Student: The target is the ribosomal silencing factor RsfS from Gammaproteobacteria: MNSKQLLDFAIDKVDDMKARDIVKLDVRETSSITDYLVICSGNSKRHVQSIAEHVAKEARHAGETPLGHEGQDAGEWVLVDLGDVVVHVMQDQTRDFYDLEKLWG

The starting antibody Fv is: VH: EVQLVESGGGLVKPGGSLRLSCAASGFTFSTYLMHWVRQTPEKRLEWVATIRYDGKKKYFPDSVKGRFTISRDNAKNSLYLQMNSLRAEDTAVYYCARNYPEFIAPPLEAMGVWGQGTTVTVSS VL: DIVMTQTPLSLSVTPGQPASISCKSSQRFPQSGEYSLLNWYLQKPGQSPQLLIYYNSYRASGVPDRFSGSGSGTDFTLKISRVEAEDVGVYYCMQDYKRPRTFGGGTKVEIK

The two are predicted to dock like this:
């Protein structure tokens, strides 16, 4: 997939799992790691884990094997690195404290 | 133990070319963002190039854009810097650097491990 | 490009005494929680640079707790609570906010 297709794919996959407050950010001017961030919320540790697992699993099936998958066990903030897109799945308190949207929004 | 070893430096005339190499060992090279950083004779540090884990994204400052290219061979644990149209101001010690591994906070592009450096001198 | 200005250019410190190095940026840095995108490096004599501080306040692996970073916006400070002989070298700040990533001019720390 190109980076825009991958962005749409990632948004669709977090939405499949009922992620809340889905936000996309274009970070091409500041980041050397990725083109887009997808930031979303889960309701609990298990929900965050399930969203992230779904994204990683579906990406593998689509031939977009994740480059990284971090924070899964703790379930407070899980990162799935798809290369051109990095997906952040967070619980509300953690999301509010770090406010990545302010940093790159 | 993590090691980065640069080679390929030397004396070259203005307008010439050099290819620098960096041999990596002691870590999973293919999962790291890699950098080239140079140190001028005046001891100033300048970022020169960055390449993503998969080699698909490459970034340069305007001072070297179009003259330098960066590449990696993940099968050989090797990073390269091709330097063309060299100028006197490119004279420096060139360091290969591995990005610091941090995934908890906003993406970090700090140089966590540095090689010993290889000296490039551009002189008539 | 973001210009990073370090002061002083050099300082001479009696062993066991504190040291403070200033780094000022030409542009204001936003924060994410406690994180500012400002890093510090040390280059000891005859060695390559090494990362000391990332996100302005976090020590890299193996860095002693006598090193601390503080500041925000445009003004950042590296402090060494008690300078030791092994702390001699040149200290550089680097902004990690925008490309191109840029370094300060360096501060040389020596022992009296």
């Amino acid at each position: 997939m190109n980076s825009k297709q991958l962005l749409d794919f990632a948004i669709d996959k977090v939405d499949d799992m009922k992620a809340r407050d889905i936000v996309k950010l274009d970070v091409r001017e500041t980041s050397s790691i990725t083109d887009y961030l997808v930031i979303c919320s889960g309701n609990s540790k298990r929900h965050v884990q399930s969203i992230a697992e779904h994204v990683a699993k579906e990406a593998r099936h689509a031939g977009e094997t994740p480059l990284g998958h971090e924070g899964q066990d703790a379930g407070e903030w899980v990162l799935v690195d798809l290369g051109d897109v990095v997906v952040h799945v967070m619980q509300d308190q953690t999301r509010d404290f770090y406010d990545l949207e302010k940093l790159w929004g | 133990e993590v090691q980065l070893v640069e080679s390929g430096g030397g004396l070259v005339k203005p307008g010439g070319s050099l290819r620098l190499s960096c041999a990596a060992s002691g870590f999973t090279f293919s999962t790291y963002l890699m950098h080239w950083v140079r140190q001028t004779p005046e001891k100033r540090l300048e970022w020169v190039a960055t390449i993503r884990y998969d080699g698909k994204k490459k970034y340069f400052p305007d001072s070297v854009k179009g003259r330098f290219t960066i590449s990696r061979d993940n099968a050989k644990n090797s990073l390269y810097l091709q330097m063309n149209s060299l100028r006197a101001e490119d004279t420096a010690v060139y360091y290969c650097a591995r990005n610091y591994p941090e995934f908890i906070a906003p993406p970090l592009e700090a140089m966590g491990v540095w090689g010993q450096g290889t000296t490039v001198t551009v002189s008539s | 490009d973001i210009v990073m200005t370090q002061t002083p250019l050099s300082l001479s410190v009696t062993p066991g005494q504190p040291a403070s190095i200033s780094c000022k940026s030409s542009q204001r840095f936003p924060q994410s929680g406690e994180y500012s995108l400002l890093n510090w490096y040390l280059q000891k004599p005859g060695q390559s640079p090494q990362l000391l501080i990332y996100y302005n306040s976090y020590r890299a692996s193996g860095v002693p707790d006598r090193f601390s970073g503080s500041g925000s916006g445009t003004d950042f400070t590296l402090k060494i609570s008690r300078v030791e002989a092994e702390d001699v070298g040149v200290y550089y700040c680097m902004q990690d906010y925008k490309r191109p990533r840029t370094f300060g001019g360096g501060t040389k720390v020596e022992i009296k």

Where do they meet?

Tutor: Every structure and binding effect here is predicted, not measured. Numbering runs sequentially along each chain, and antibody residues are marked heavy or light. The site includes the target's loop from R28 to D35, its acidic D84, and a largely hydrophobic helical patch containing F97, Y98, L100, L103 and W104.

Student: How does the first candidate, light G33K with light D96S, change binding?

Tutor: It boosts predicted binding and becomes the current lead. Light G33 makes a backbone hydrogen bond with target F97, whereas the lysine rests against F97 and bonds to the backbone of target D96. Light 96 goes from no steady contact to grazing target T30. The lysine's long chain may suit the aromatic ring, but neither replacement can take sole credit.

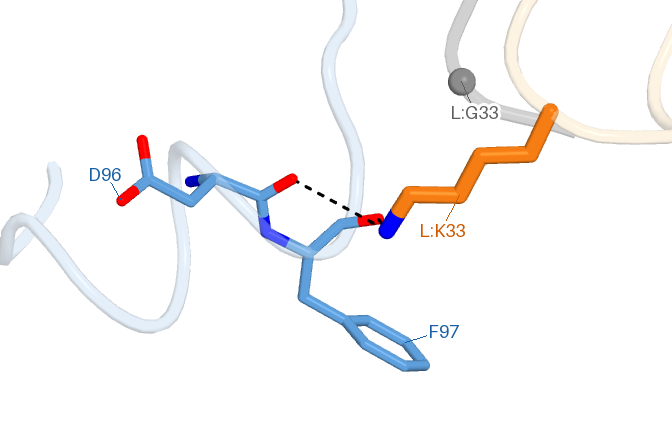
Light G33K is shown by target D96 and F97, with the old binder laid onto the new pose, the old side chain gray, the new orange and target residues blue. Here and below, any dashes link polar atoms that lie close in one sampled model; the text follows the consensus of the predictions, so the two can differ.

Student: Would heavy F103L with heavy I104G disrupt binding?

Tutor: No, modelled binding looks about the same, and the current lead stays. Heavy F103 lies against target E70 and G71, while leucine finds no steady partner. Heavy I104 meets target W77 and Y98, while glycine only brushes L79 and H88. The contacts don't explain why losing this packing costs so little.

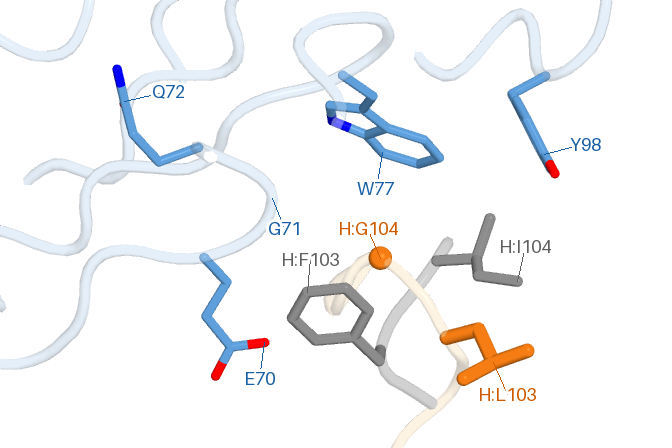
Heavy F103L and I104G are shown with target E70, G71, Q72, W77 and Y98.

Student: After heavy K57Y and light S36M, does the antibody attach better?

Tutor: No, it is predicted to attach far less well. Heavy K57 forms salt bridges with target D35 and D84, and light S36 skims target L103. This candidate cannot be placed reliably, so its contacts are unknown. Losing a positive charge beside those acids is a plausible cause, though the methionine may contribute.

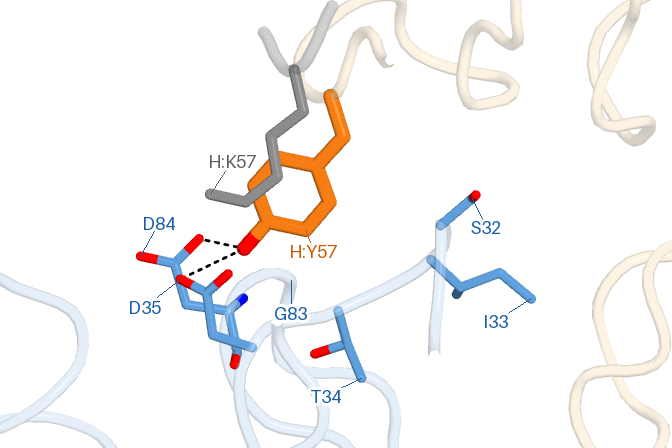
Heavy K57Y is shown with target S32 to D35, G83 and D84.

Student: What does light K98H do to binding?

Tutor: It leaves computed binding about as is, and is not kept. Lysine hardly reaches target E29, while histidine settles against it and light R99 gains a backbone bond there. Losses elsewhere, including the bond from light K33 to target D96, may offset this.

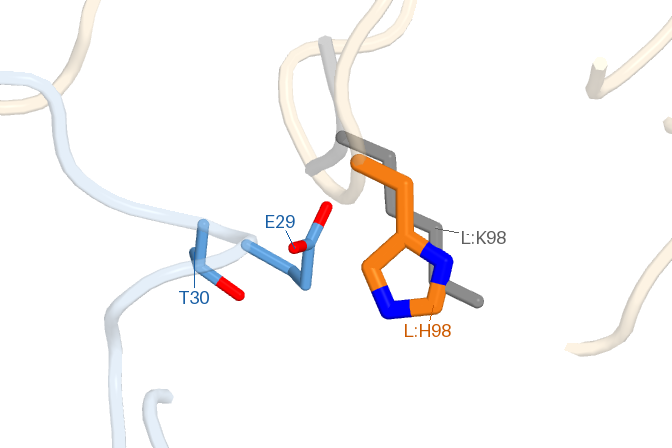
Light K98H is shown beside target E29 and T30.

Student: Would heavy E109S disrupt binding?

Tutor: Yes, predicted binding weakens. The glutamate fits against target S31 and S32, hydrogen bonding to both the backbone and side chain of S32. Serine makes only glancing contact, probably because it is too short to supply those bonds.

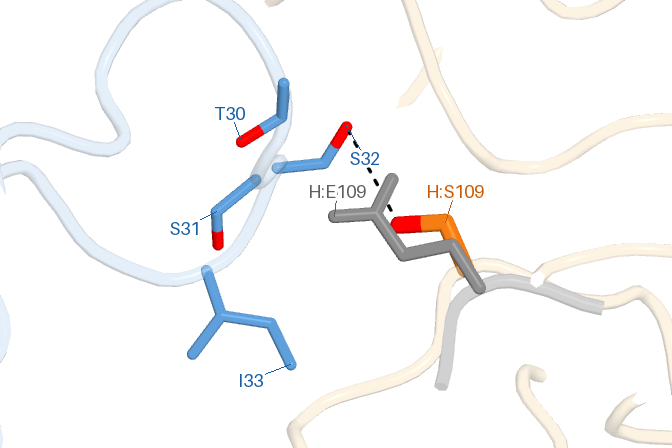
Heavy E109S is shown with target T30 to I33.

Student: Does light S32L make the antibody attach better?

Tutor: No, the modelled attachment is much weaker. The serine bonds to the backbone of target D99 and touches L103. Leucine lies against target K102 and L103 but loses that bond. Although light Y35 gains a bond to target Y98, a small polar residue seems to matter more here than extra hydrophobic surface.

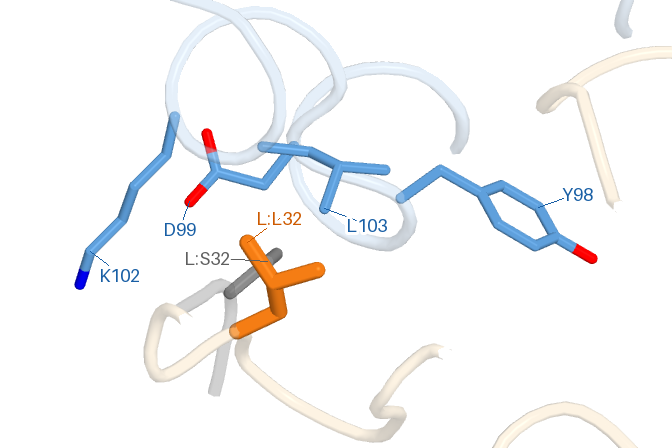
Light S32L is shown with target Y98, D99, K102 and L103.

Student: Explain briefly how light R99W changes binding.

Tutor: It sharply erodes predicted binding. Arginine hydrogen bonds to the backbone of target R28 and S31, while the tryptophan candidate has no trustworthy pose. A rigid ring probably cannot stand in for arginine's flexible reach and spread of hydrogen bond donors.

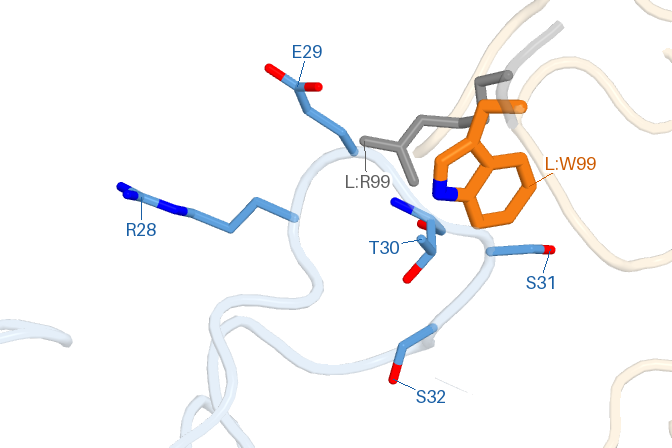
Light R99W is shown along target R28 to S32.

Student: Would heavy A105P disrupt binding?

Tutor: No, it enhances computed binding, joining light G33K and D96S in the current lead. Alanine only grazes target W77. Proline nestles against target L79, V86 and H88, with a backbone hydrogen bond to H88. Its ring may brace the loop while adding nonpolar contact, apparently outweighing the lost salt bridge between heavy R52 and target D84.

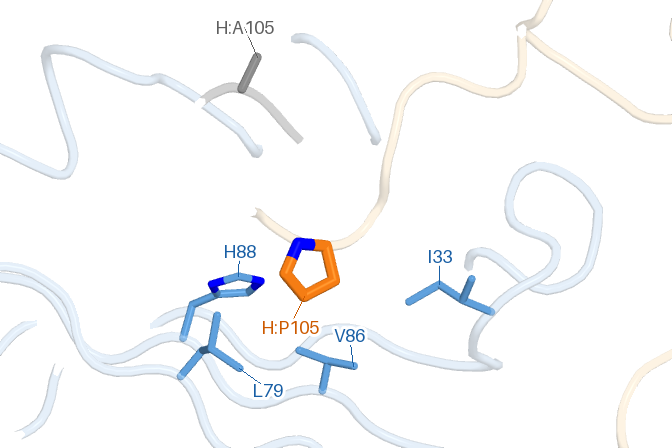
Heavy A105P is shown with target I33, L79, V86 and H88, with the old binder laid onto the new pose.

Student: With heavy P106L and light Q31N, is attachment better?

Tutor: No, it is expected to be weaker. Heavy P106 sits against target I33, L37 and W104, whereas leucine meets L100 instead. Light 31 stays peripheral, brushing target K102 and now L103. The lost proline packing could matter, but this pair cannot separate the two effects.

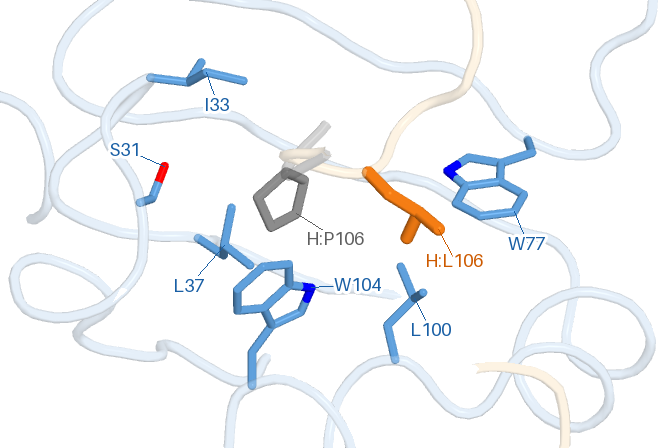
Heavy P106L is shown with target I33, L37, W77, L100 and W104.

Student: How does light K33V affect binding?

Tutor: It greatly erodes modelled binding. In the current lead, the lysine bonds to the backbone of target F97. Valine has no lasting contact, and heavy K57 and P106 lose their packing against target I33. A short, branched side chain may lack the reach or distort the light loop.

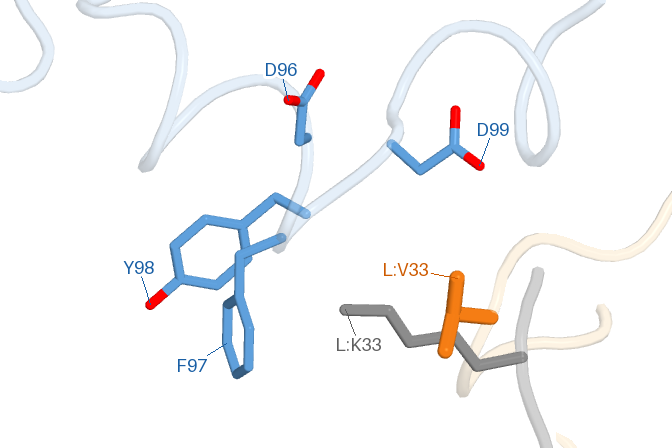
Light K33V is shown with target D96 to D99.

Student: Would heavy P107L with light Y35F disrupt binding?

Tutor: No, predicted binding looks undisturbed, and neither is carried forward. Heavy 107 extends its contact from target I33 to T34, L37 and W104 as well. Light 35 moves from skimming target L103 to resting on F97 and Y98. However, heavy R52 and K57 let go of target I33, perhaps cancelling the gains.

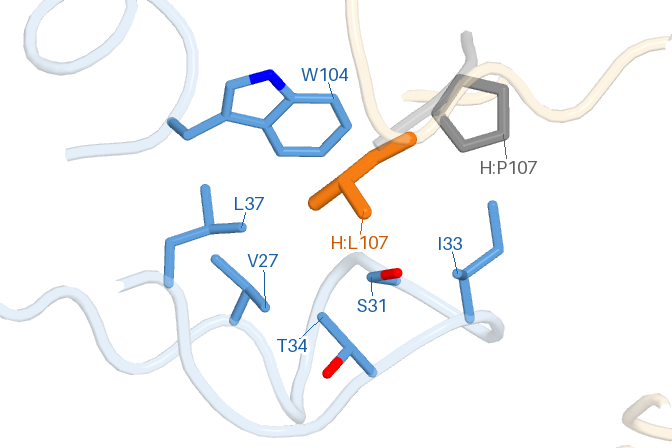
Heavy P107L is shown with target I33, T34, L37 and W104.

Student: Does the antibody attach better with heavy P106L alone?

Tutor: No, it is predicted to attach less well. Proline's packing against target I33, L37 and W104 gives way to a faint touch on L100, and heavy P105 loses target L79. Leucine is unfavorable by itself, possibly because it is too bulky for this turn.

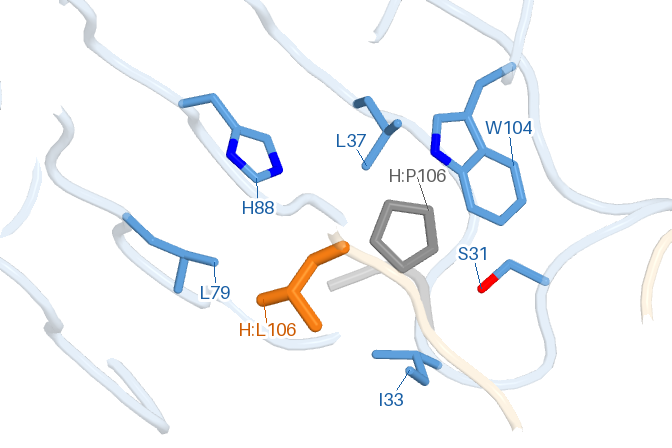
Heavy P106L is shown with target I33, L37, L79, H88 and W104.

Student: How does heavy P105I change binding?

Tutor: It reduces computed binding. Isoleucine keeps target L79 but loses proline's contacts with V86 and H88, including the hydrogen bond. Since alanine also trails proline, the ring's backbone constraint seems more useful than hydrophobic bulk.

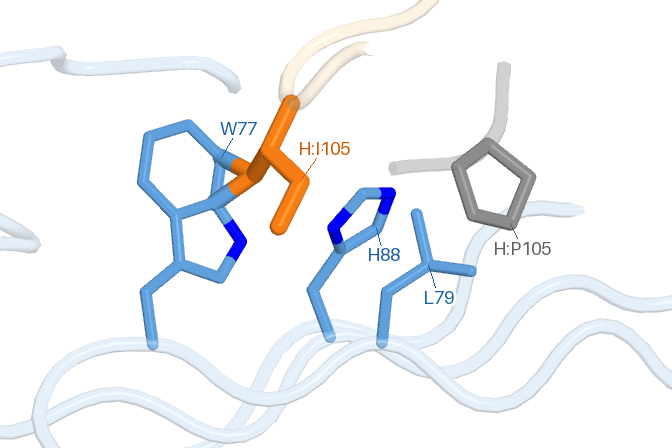
Heavy P105I is shown with target W77, L79 and H88, with the old binder laid onto the new pose.

Student: Would light Q31N alone disrupt binding?

Tutor: Yes, modelled binding suffers. Both amides barely reach target K102. Heavy K57 loses target T34, and light Y97 trades packing on target T30 for a hydrogen bond. These small shifts don't clearly explain the result.

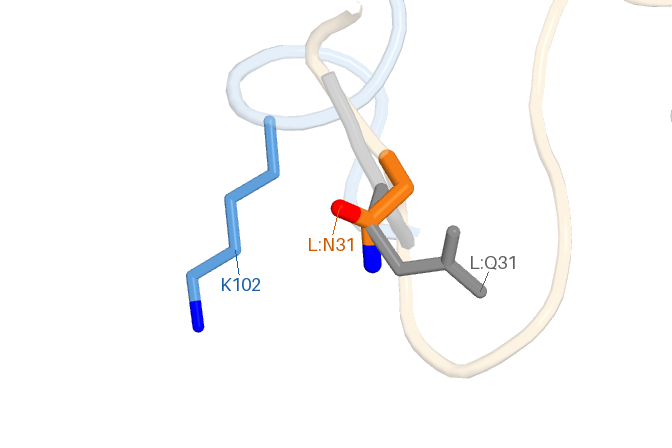
Light Q31N is shown beside target K102.

Student: After heavy P106G, does the antibody attach better?

Tutor: Yes, it is predicted to attach better, and this becomes the current lead. Glycine gives up proline's packing against target I33, L37 and W104, merely brushing L100 and W104. Meanwhile, heavy R52 regains its salt bridge to target D84, heavy Y53 meets target L67, and heavy F103 meets target I33. Unlike leucine, glycine may give the loop room to seat its neighbors better.

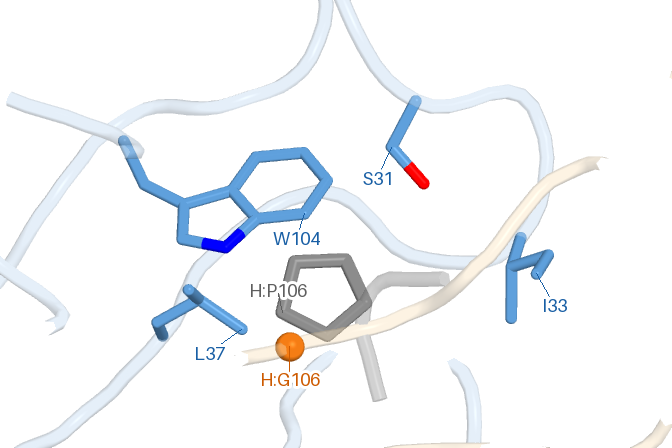
Heavy P106G is shown with target S31, I33, L37 and W104.

Student: What does heavy P105A do to binding now?

Tutor: It erodes expected binding. In the current lead, heavy P105 lies against target Y98, L100 and L103, with a backbone hydrogen bond to W104. Alanine retains only the bond, suggesting that the ring remains useful with different partners.

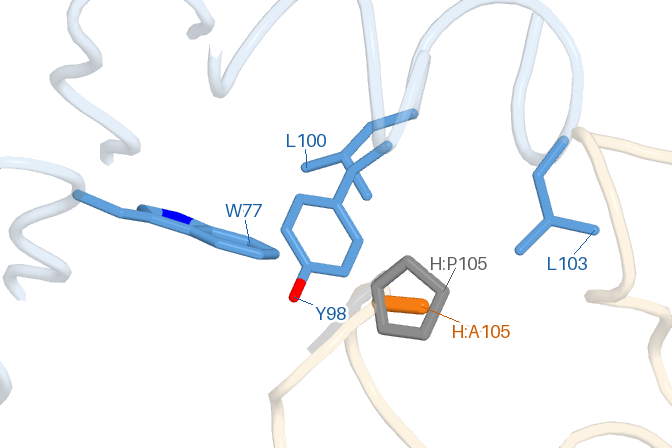
Heavy P105A is shown with target W77, Y98, L100 and L103.

Student: Which candidate ranks best overall?

Tutor: The one carrying light G33K, light D96S, heavy A105P and heavy P106G. Its predicted binding is far better than the start's, and its interface is modelled with confidence. Its sequence is: VH: EVQLVESGGGLVKPGGSLRLSCAASGFTFSTYLMHWVRQTPEKRLEWVATIRYDGKKKYFPDSVKGRFTISRDNAKNSLYLQMNSLRAEDTAVYYCARNYPEFIPGPLEAMGVWGQGTTVTVSS VL: DIVMTQTPLSLSVTPGQPASISCKSSQRFPQSKEYSLLNWYLQKPGQSPQLLIYYNSYRASGVPDRFSGSGSGTDFTLKISRVEAEDVGVYYCMQSYKRPRTFGGGTKVEIK

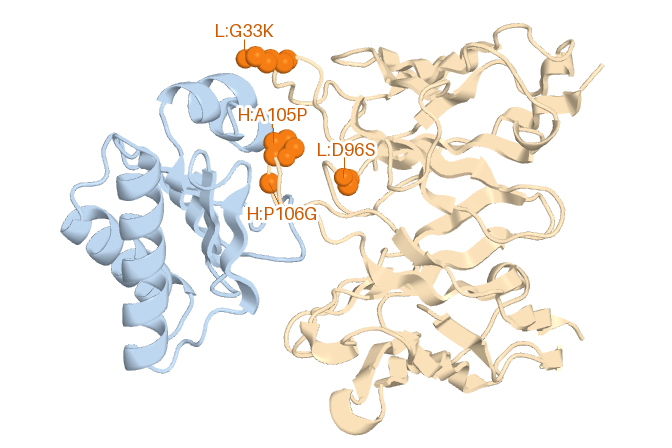
The whole final complex is shown with the target pale blue, the binder pale orange and side chains that differ from the start as orange spheres.

Student: So what does this target want from a binder?

Tutor: The predictions favor long polar side chains at the target's loops: heavy E109 and light R99 and R101 for hydrogen bonds between target R28 and S32, and positive heavy K57 and R52 for target D35 and D84. Along the helical patch, they favor a small hydrogen-bonding serine at light 32, lysine at light 33 and proline at heavy 105. Flexible glycine suits heavy 106, while heavy 103, 104 and 107 supply hydrophobic packing but tolerate the paired replacements tried.

They argue against shortening heavy E109 or light Q31, placing leucine at light 32 or heavy 106, and putting valine at light 33 or tryptophan at light 99. Removing the charge of heavy K57 also looks risky, though that replacement is never tried alone.